User: The target is a bacterial ATPase, or possibly one domain of it, and the binder is a 65-residue minibinder.
Target: MKLVVVGNEEECLGFSLAGVEGLVVEEESMFIERMQQLFNDKEVGVIAVADRYFSLFSDRFSGVVKQRAIPAVVFIPSMDGTHHQSSLKEYLASILGIQL
Starting design: SSAREFLAEVERIIGPEETRRLLREKLDEYRDALERFRRRFPNLSPEESAIVELVFMLAAYLRRQ

Structure prediction before any mutation:
Amino acid sequence: MKLVVVGNEEECLGFSLAGVEGLVVEEESMFIERMQQLFNDKEVGVIAVADRYFSLFSDRFSGVVKQRAIPAVVFIPSMDGTHHQSSLKEYLASILGIQL
Amino acid sequence: SSAREFLAEVERIIGPEETRRLLREKLDEYRDALERFRRRFPNLSPEESAIVELVFMLAAYLRRQ
Repeated sequence: MKLVVVGNEEECLGFSLAGVEGLVVEEESMFIERMQQLFNDKEVGVIAVADRYFSLFSDRFSGVVKQRAIPAVVFIPSMDGTHHQSSLKEYLASILGIQL
Repeated sequence: SSAREFLAEVERIIGPEETRRLLREKLDEYRDALERFRRRFPNLSPEESAIVELVFMLAAYLRRQ
């Protein structure tokens, strides 16, 4: 059983340094196709997805994950210099002095 | 936090006992890879870095199964 990272080329290359398999995705249609392939792969136990795809995944795959124990899907930080939804909320909360 | 949520998913996948074991044991085989990863992505927050470390640990656990 293995963990596969789904992200951009740099993310996949970075994880490959630890021998973690990556599947490069550059656009939304490719994300959907690659995720469907991974859901059909019996060797895949965990999919680690760059969190820039959180909304697309939730819209298209939340029902599938809800009915399956394997593979588990987890979200990892996007490394492309964009702020994540949760990280941005925490940053804004800290500079505005409010709890979100 | 994101790291706390990720740790909860690790615990769901491998169970609480194995999660405690992974958190206590730092596998020397990942130290070099983690340092190289951090050099490639030098602007990771502490929380983001913890998530990467958990991914490395989970990947290693799954390979041993």
How does this design sit?

Advisor: All structures and binding outcomes here are computed, and none is an experimental measurement. The binder has three helices. The first lies against the target's strand residues V46, A72 and V74. The second, with the loop after it, covers the target's helix from E10 to A18 and reaches M79. The third sets a row of hydrophobic side chains against the target's L3, F15, V46, I76 and P77.

User: The first round mutates the binder with R40→E/R63→H. What happens?

Advisor: Predicted binding is far weaker, and no reliable pose emerges. R40 rests on the target's L13, while R63 only grazes its M1, A18 and G19. A glutamate near the target's E10 may be repelled, but the two mutations cannot be separated.

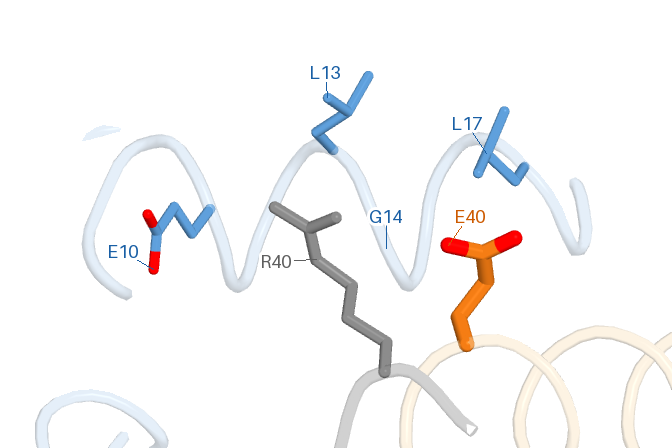
R40→E near the target's E10, L13, G14 and L17, with the old side chain gray, the new one orange and target residues blue. The close-ups each come from a single predicted structure, whose polar contacts are dashed; only those that persist from model to model count as bonds in the text.

User: What about I14→F/E48→G?

Advisor: This pair is expected to reduce affinity, and its placement is uncertain. I14 has no steady partner, but E48 leans on the target's P77. Glycine removes that side chain and may loosen the third helix. The starting design remains the running best.

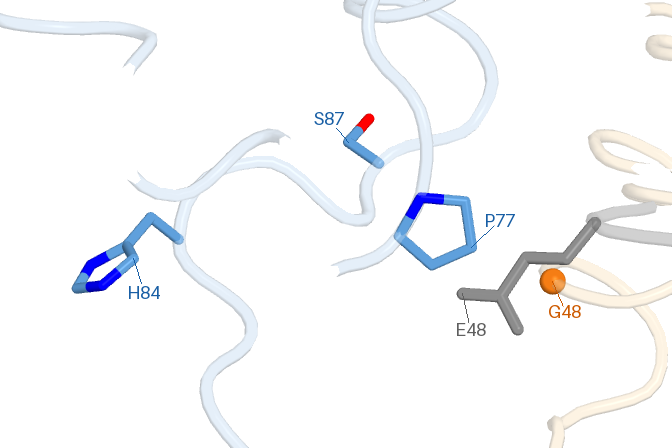
E48→G with the target's P77, H84 and S87.

User: And F6→V/R40→Y/S49→E/E53→F?

Advisor: The variant is predicted to bind more tightly and becomes the running best. Y40 keeps the target's L13 and adds E10. Positions 49 and 53 previously lack steady partners, but now E49 brushes the target's L88 and F53 meets L92. V6 gives up the target's V74 and only skims F75. The pose shifts, bringing binder S1 onto F75 and taking binder I13 off V46. The new aromatic contacts plausibly help, though no mutation is isolated.

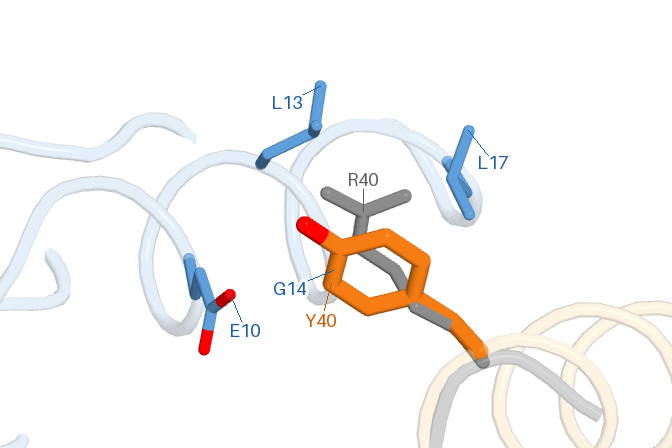
R40→Y beside the target's E10, L13, G14 and L17.

User: How does L7→E/E11→R fare?

Advisor: It is expected to enhance affinity, so both mutations carry forward. The contacts do not explain why. L7 lies against the target's I95 and L96, and E11 grazes L96, whereas neither replacement has a steady partner. Binder L58 also loses the target's V46.

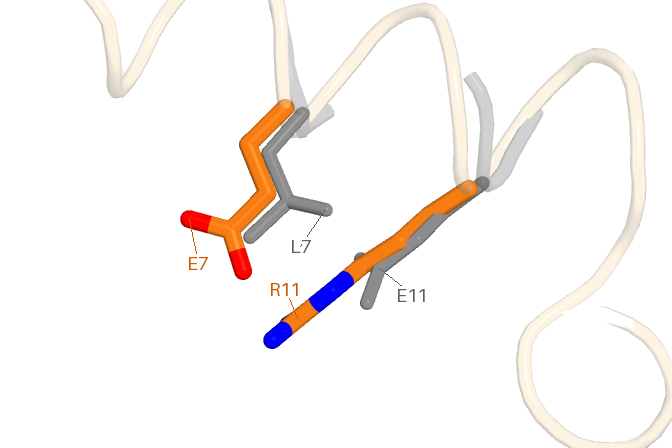
L7→E/E11→R, with no target residue close enough to show.

User: What does Y40→R/L62→D do?

Advisor: The model predicts much weaker binding and cannot settle on a pose. In the running best, Y40 spreads across the target's E10, L13, G14 and L17, and L62 nestles among its M1, K2, L3, G45 and V46. Losing the ring and putting a charge into a largely hydrophobic site could both be costly.

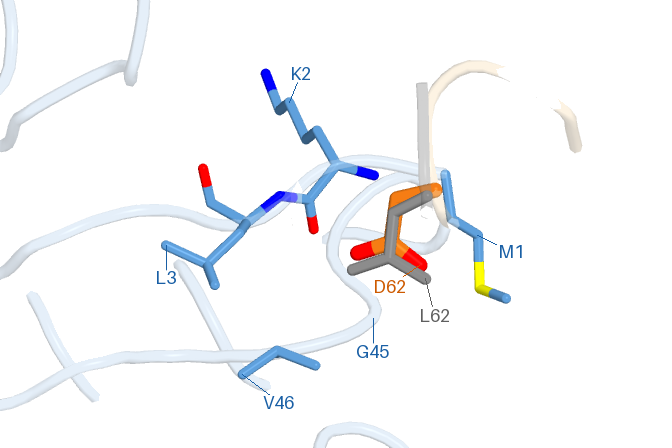
L62→D among the target's M1, K2, L3, G45 and V46.

User: And S1→I/L62→I?

Advisor: These are predicted to bind far more weakly than the running best, in a shifted pose. I1 loses the contact serine makes with the target's F75. I62 keeps the target's M1, K2, G45 and V46 but misses L3. Isoleucine branches closer to the backbone than leucine, so shape may matter here as well as hydrophobicity.

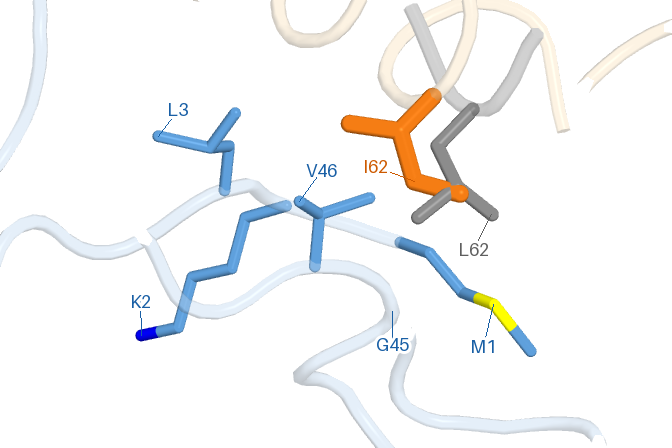
L62→I with the target's M1, K2, L3, G45 and V46.

User: What comes of E35→R/I51→Y/F56→A/L62→K?

Advisor: A large drop in affinity is expected, with no dependable pose. E35 has no steady partner, but I51 sits on the target's I76 and P77, F56 covers its F15, A18 and V20, and L62 fills the site by its L3. Tyrosine may crowd the first patch, alanine leave the second bare, and lysine bury a charge in the third.

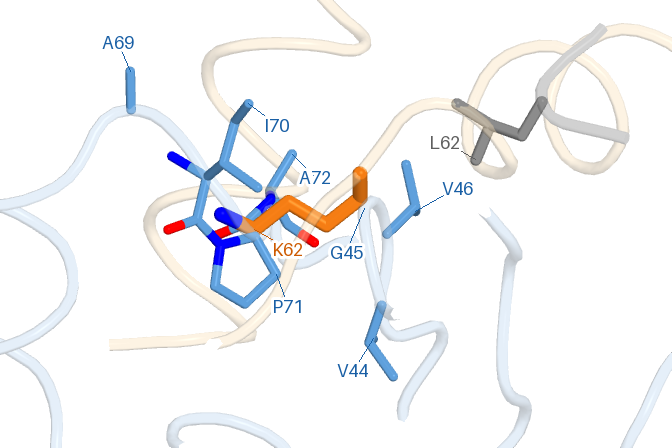
L62→K near the target's V44, G45, V46 and A69 to A72.

User: How about R36→S/L44→E?

Advisor: Binding is modelled as far weaker, and the binder's position is unresolved. R36 hydrogen-bonds to the backbone of the target's L17, and L44 rests against its M79. Serine is probably too short for that bond, and glutamate is a poor partner for methionine.

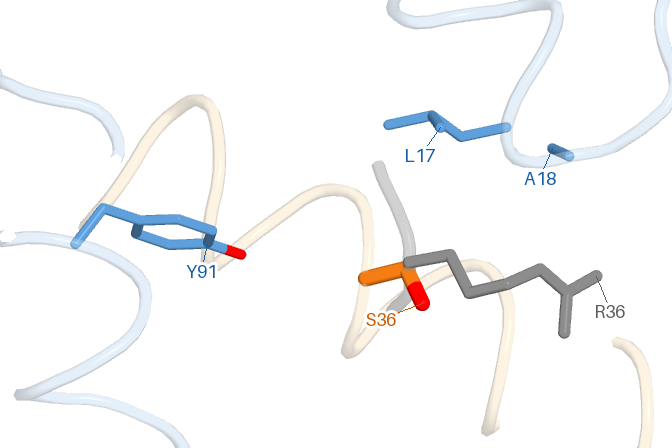
R36→S with the target's L17, A18 and Y91.

User: What is the result of A33→P/E48→R?

Advisor: The design is predicted to bind more tightly and takes over as the running best. P33 touches the target's A18, as alanine does. R48 retains the target's P77, adds M79 and hydrogen-bonds to the S78 backbone, suggesting that a long donor suits this loop. The pose also moves: binder S1 meets the target's I76 and makes a backbone hydrogen bond to D51, while binder I13 regains V46. Either mutation could contribute.

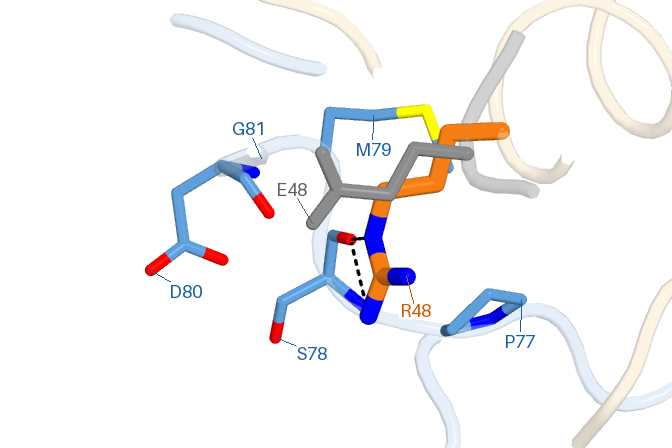
E48→R along the target's loop from P77 to G81.

User: And E7→R/R12→I/E47→H/E49→P?

Advisor: This set is expected to reduce affinity sharply and yields no trustworthy pose. In the running best, E7 now touches the target's L96 and E47 its Y91, while R12 and E49 just brush its A72 and L88. Removing three acidic side chains alters the charge considerably, and proline may disturb the third helix.

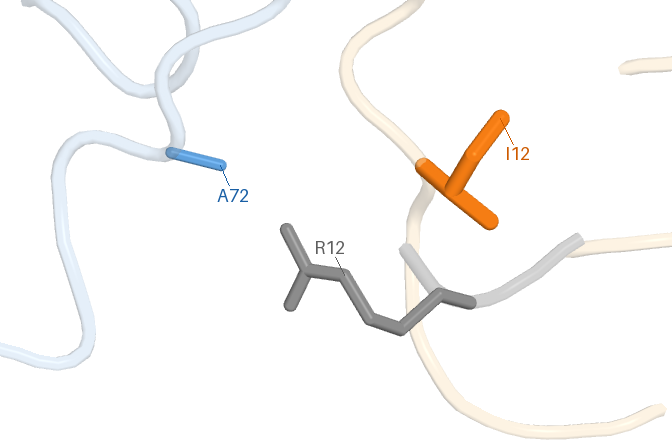
R12→I beside the target's A72.

User: What happens with E9→P/P46→E/V55→L/L58→F?

Advisor: Much weaker binding is predicted, despite some new contacts. P9 stays on the target's V74. E46 keeps its Y91 and trades H84 for a hydrogen bond to S86. L55 adds the target's A48 to L3 and F15, and binder R63 bonds to the G19 backbone. However, F58 loses the target's V46 and scarcely reaches L3, binder I13 leaves V46 and A72, and binder S1 leaves I76. The bulkier side chains may wedge the helices away from the strands.

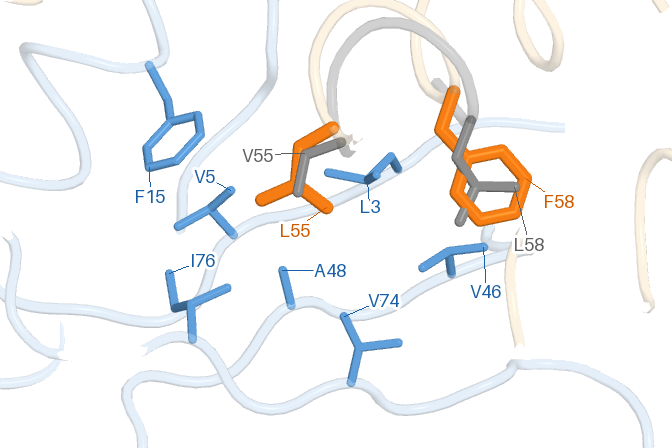
V55→L/L58→F against the target's L3, V5, F15, V46, A48, V74 and I76.

User: What about L23→I/I51→V?

Advisor: The pair is expected to enhance affinity and joins the running best. I23 keeps the target's L96 and adds L100, while the smaller V51 still holds its I76 and P77. Binder S1, V6 and R20 gain the target's F75, I76 and I98, respectively. These modest changes of shape may let the surfaces settle together.

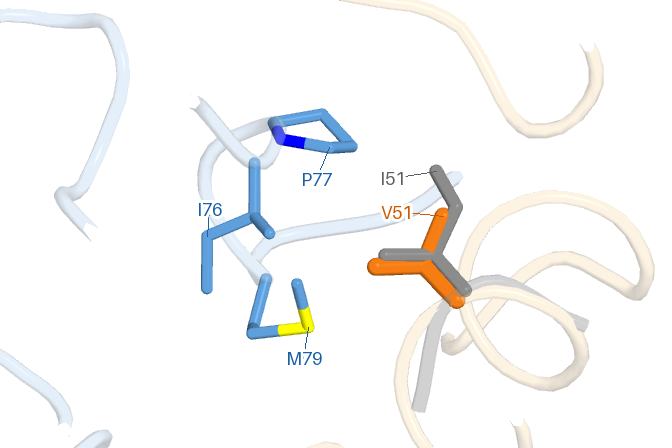
I51→V with the target's I76, P77 and M79.

User: How does E9→M/R36→Q/E47→Y/R48→F turn out?

Advisor: It is predicted to bind far more weakly, with no convincing pose. E9 and E47 lie on the target's V74 and Y91, and R36 now only skims its L17. Phenylalanine cannot reproduce R48's hydrogen bond to the target's S78 backbone, which is one possible cause.

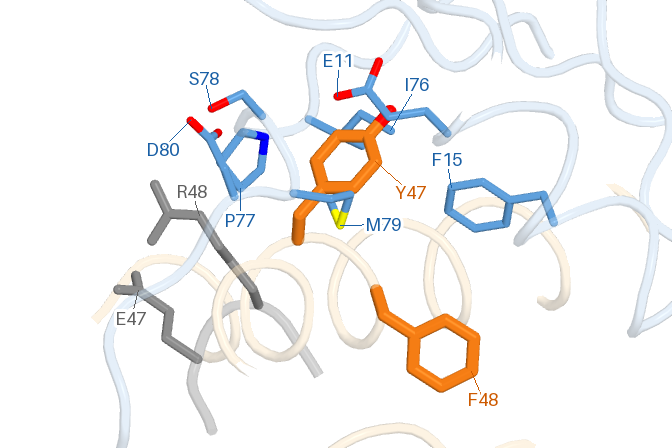
R48→F/E47→Y near the target's E11, F15 and I76 to D80.

User: And L34→K/S45→Y/P46→D/F56→L?

Advisor: Expected affinity falls steeply, and the pose is undetermined. L34 grazes the target's L88, S45 pairs backbone to backbone with its T82, and P46 sits against its H84 and Y91. Changing the latter two may reshape the turn into the third helix, while leucine may cover the target's F15, A18 and V20 less well than F56.

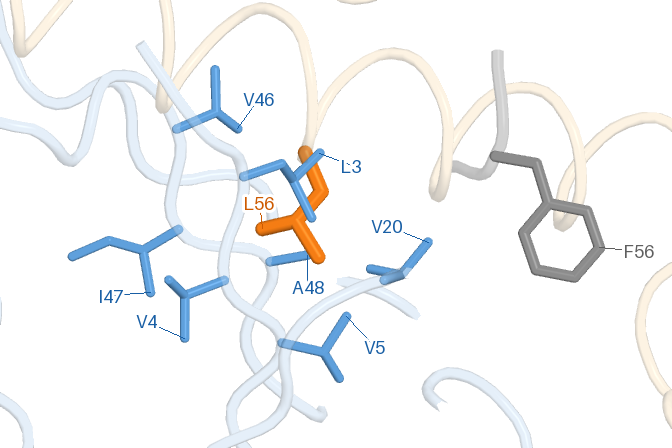
F56→L near the target's L3 to V5, V20 and V46 to A48.

User: What do E7→D/F37→R/R48→T/F56→H give?

Advisor: The prediction is much weaker binding, without a credible pose. F37 and F56 both lie on the target's F15, so more polar replacements probably suit that patch poorly. The shorter D7 and T48 may also fall short of the target's L96 and S78.

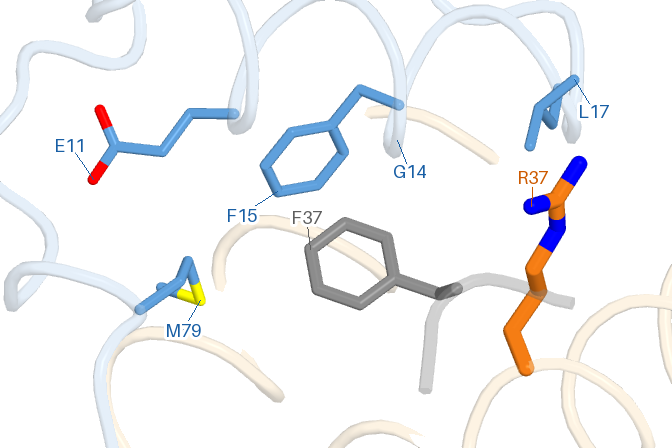
F37→R with the target's E11, G14, F15, L17 and M79.

User: How about A59→M/R63→L?

Advisor: Together they are expected to reduce affinity greatly, leaving the placement in doubt. A59 sits against the target's L3, where methionine may not fit. R63 makes only glancing contact with the target's M1 and G19, though its loss cannot be ruled out as a cause.

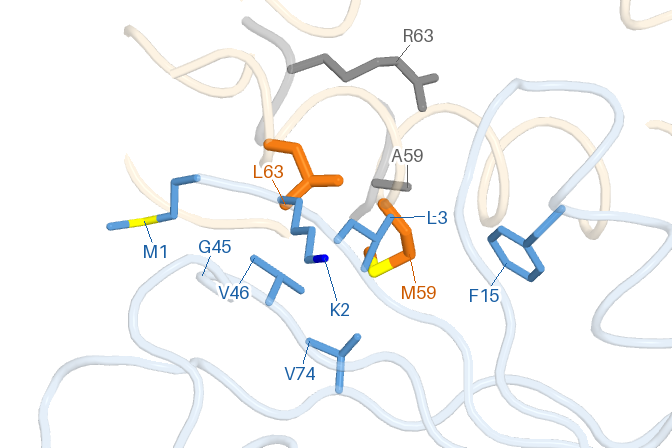
R63→L/A59→M near the target's M1 to L3, F15, G45, V46 and V74.

User: And V6→I/P33→E/P46→M/F56→P?

Advisor: This variant is predicted to bind far more weakly and finds no reliable pose. V6 touches the target's I76, P33 brushes its A18, and P46 meets its H84 and Y91. Proline at 56 is a likely problem, since it removes the ring from the target's F15 and interrupts a helix, but it is not tested alone.

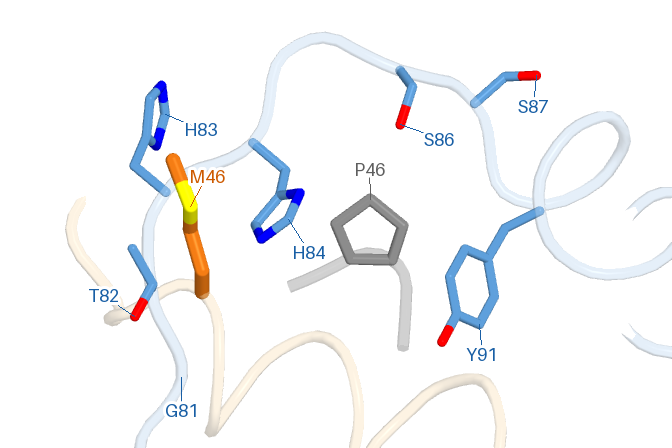
P46→M among the target's G81 to H84, S86, S87 and Y91.

User: What does I23→V/R48→V do?

Advisor: Predicted binding is weaker. V23 preserves the contacts with the target's L96 and L100. V48 keeps its P77 and M79 but loses the S78 hydrogen bond, which supports a role for arginine's polar tip. Binder E7 gains the target's I95, but binder V6 loses I76, L27 loses K89, and N43 loses its backbone bond to H83.

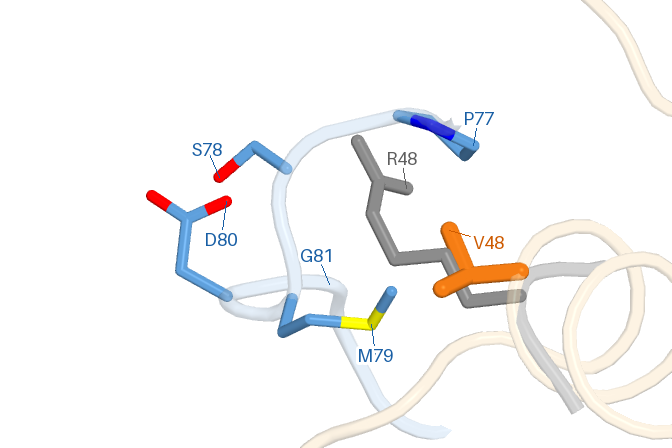
R48→V beside the target's P77 to G81.

User: And L27→F/F37→M?

Advisor: A large reduction in affinity is expected. F27 adds the target's L92 to L88, K89 and L100, and binder L62 gains M1, but M37 keeps only G14, losing F15 and M79. Binder S1 comes off the target's F75, and binder R24 and N43 lose hydrogen bonds to the Q99 and T82 backbones. The gains apparently cannot offset these losses.

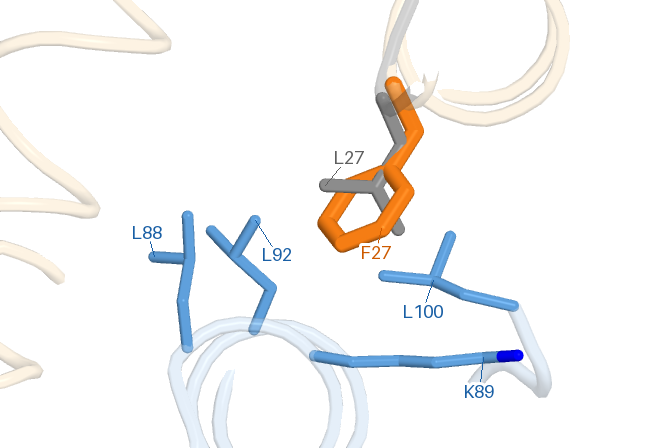
L27→F with the target's L88, K89, L92 and L100.

User: Which design is best overall?

Advisor: The one carrying F6→V/L7→E/E11→R/L23→I/A33→P/R40→Y/E48→R/S49→E/I51→V/E53→F. It is predicted to bind much more tightly than the start, with a confidently modelled interface.
Final design: SSAREVEAEVRRIIGPEETRRLIREKLDEYRDPLERFRRYFPNLSPEREAVVFLVFMLAAYLRRQ

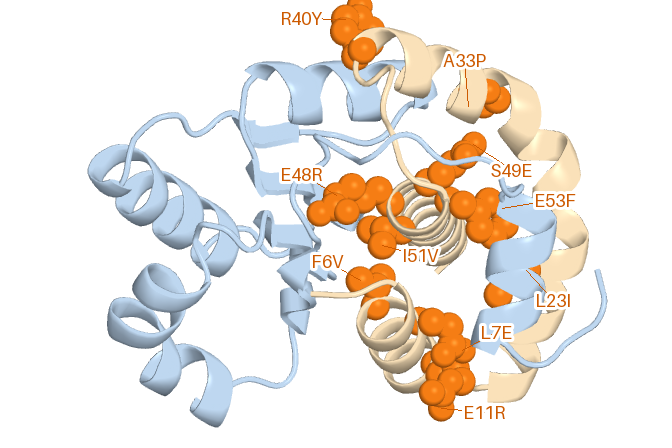
The whole final complex, with the target pale blue, the binder pale orange and side chains that differ from the start as orange spheres.

User: What does this target want from a binder?

Advisor: The predictions favor a closely fitted hydrophobic core, although mutations always come in groups, so individual preferences are inferences. Binder F37 and F56 supply aromatic rings around the target's F15, and Y40 covers its L13 and L17. Aliphatic V55, L58 and L62, with a small A59, fit against the target's L3, and V51 suits its I76 and P77. Binder I23, L27 and F53 engage the target's C-terminal stretch from L88 to L100.

Along the target's loop from P77 to H84, the predictions favor a long hydrogen-bond donor such as arginine at binder position 48, a hydrophobic L44, and an intact turn from N43 to P46 for backbone pairing. They disfavor designs that put charge at 44 or 62, replace the rings at 37 or 56, add bulk facing the target's L3, or introduce proline within the third helix.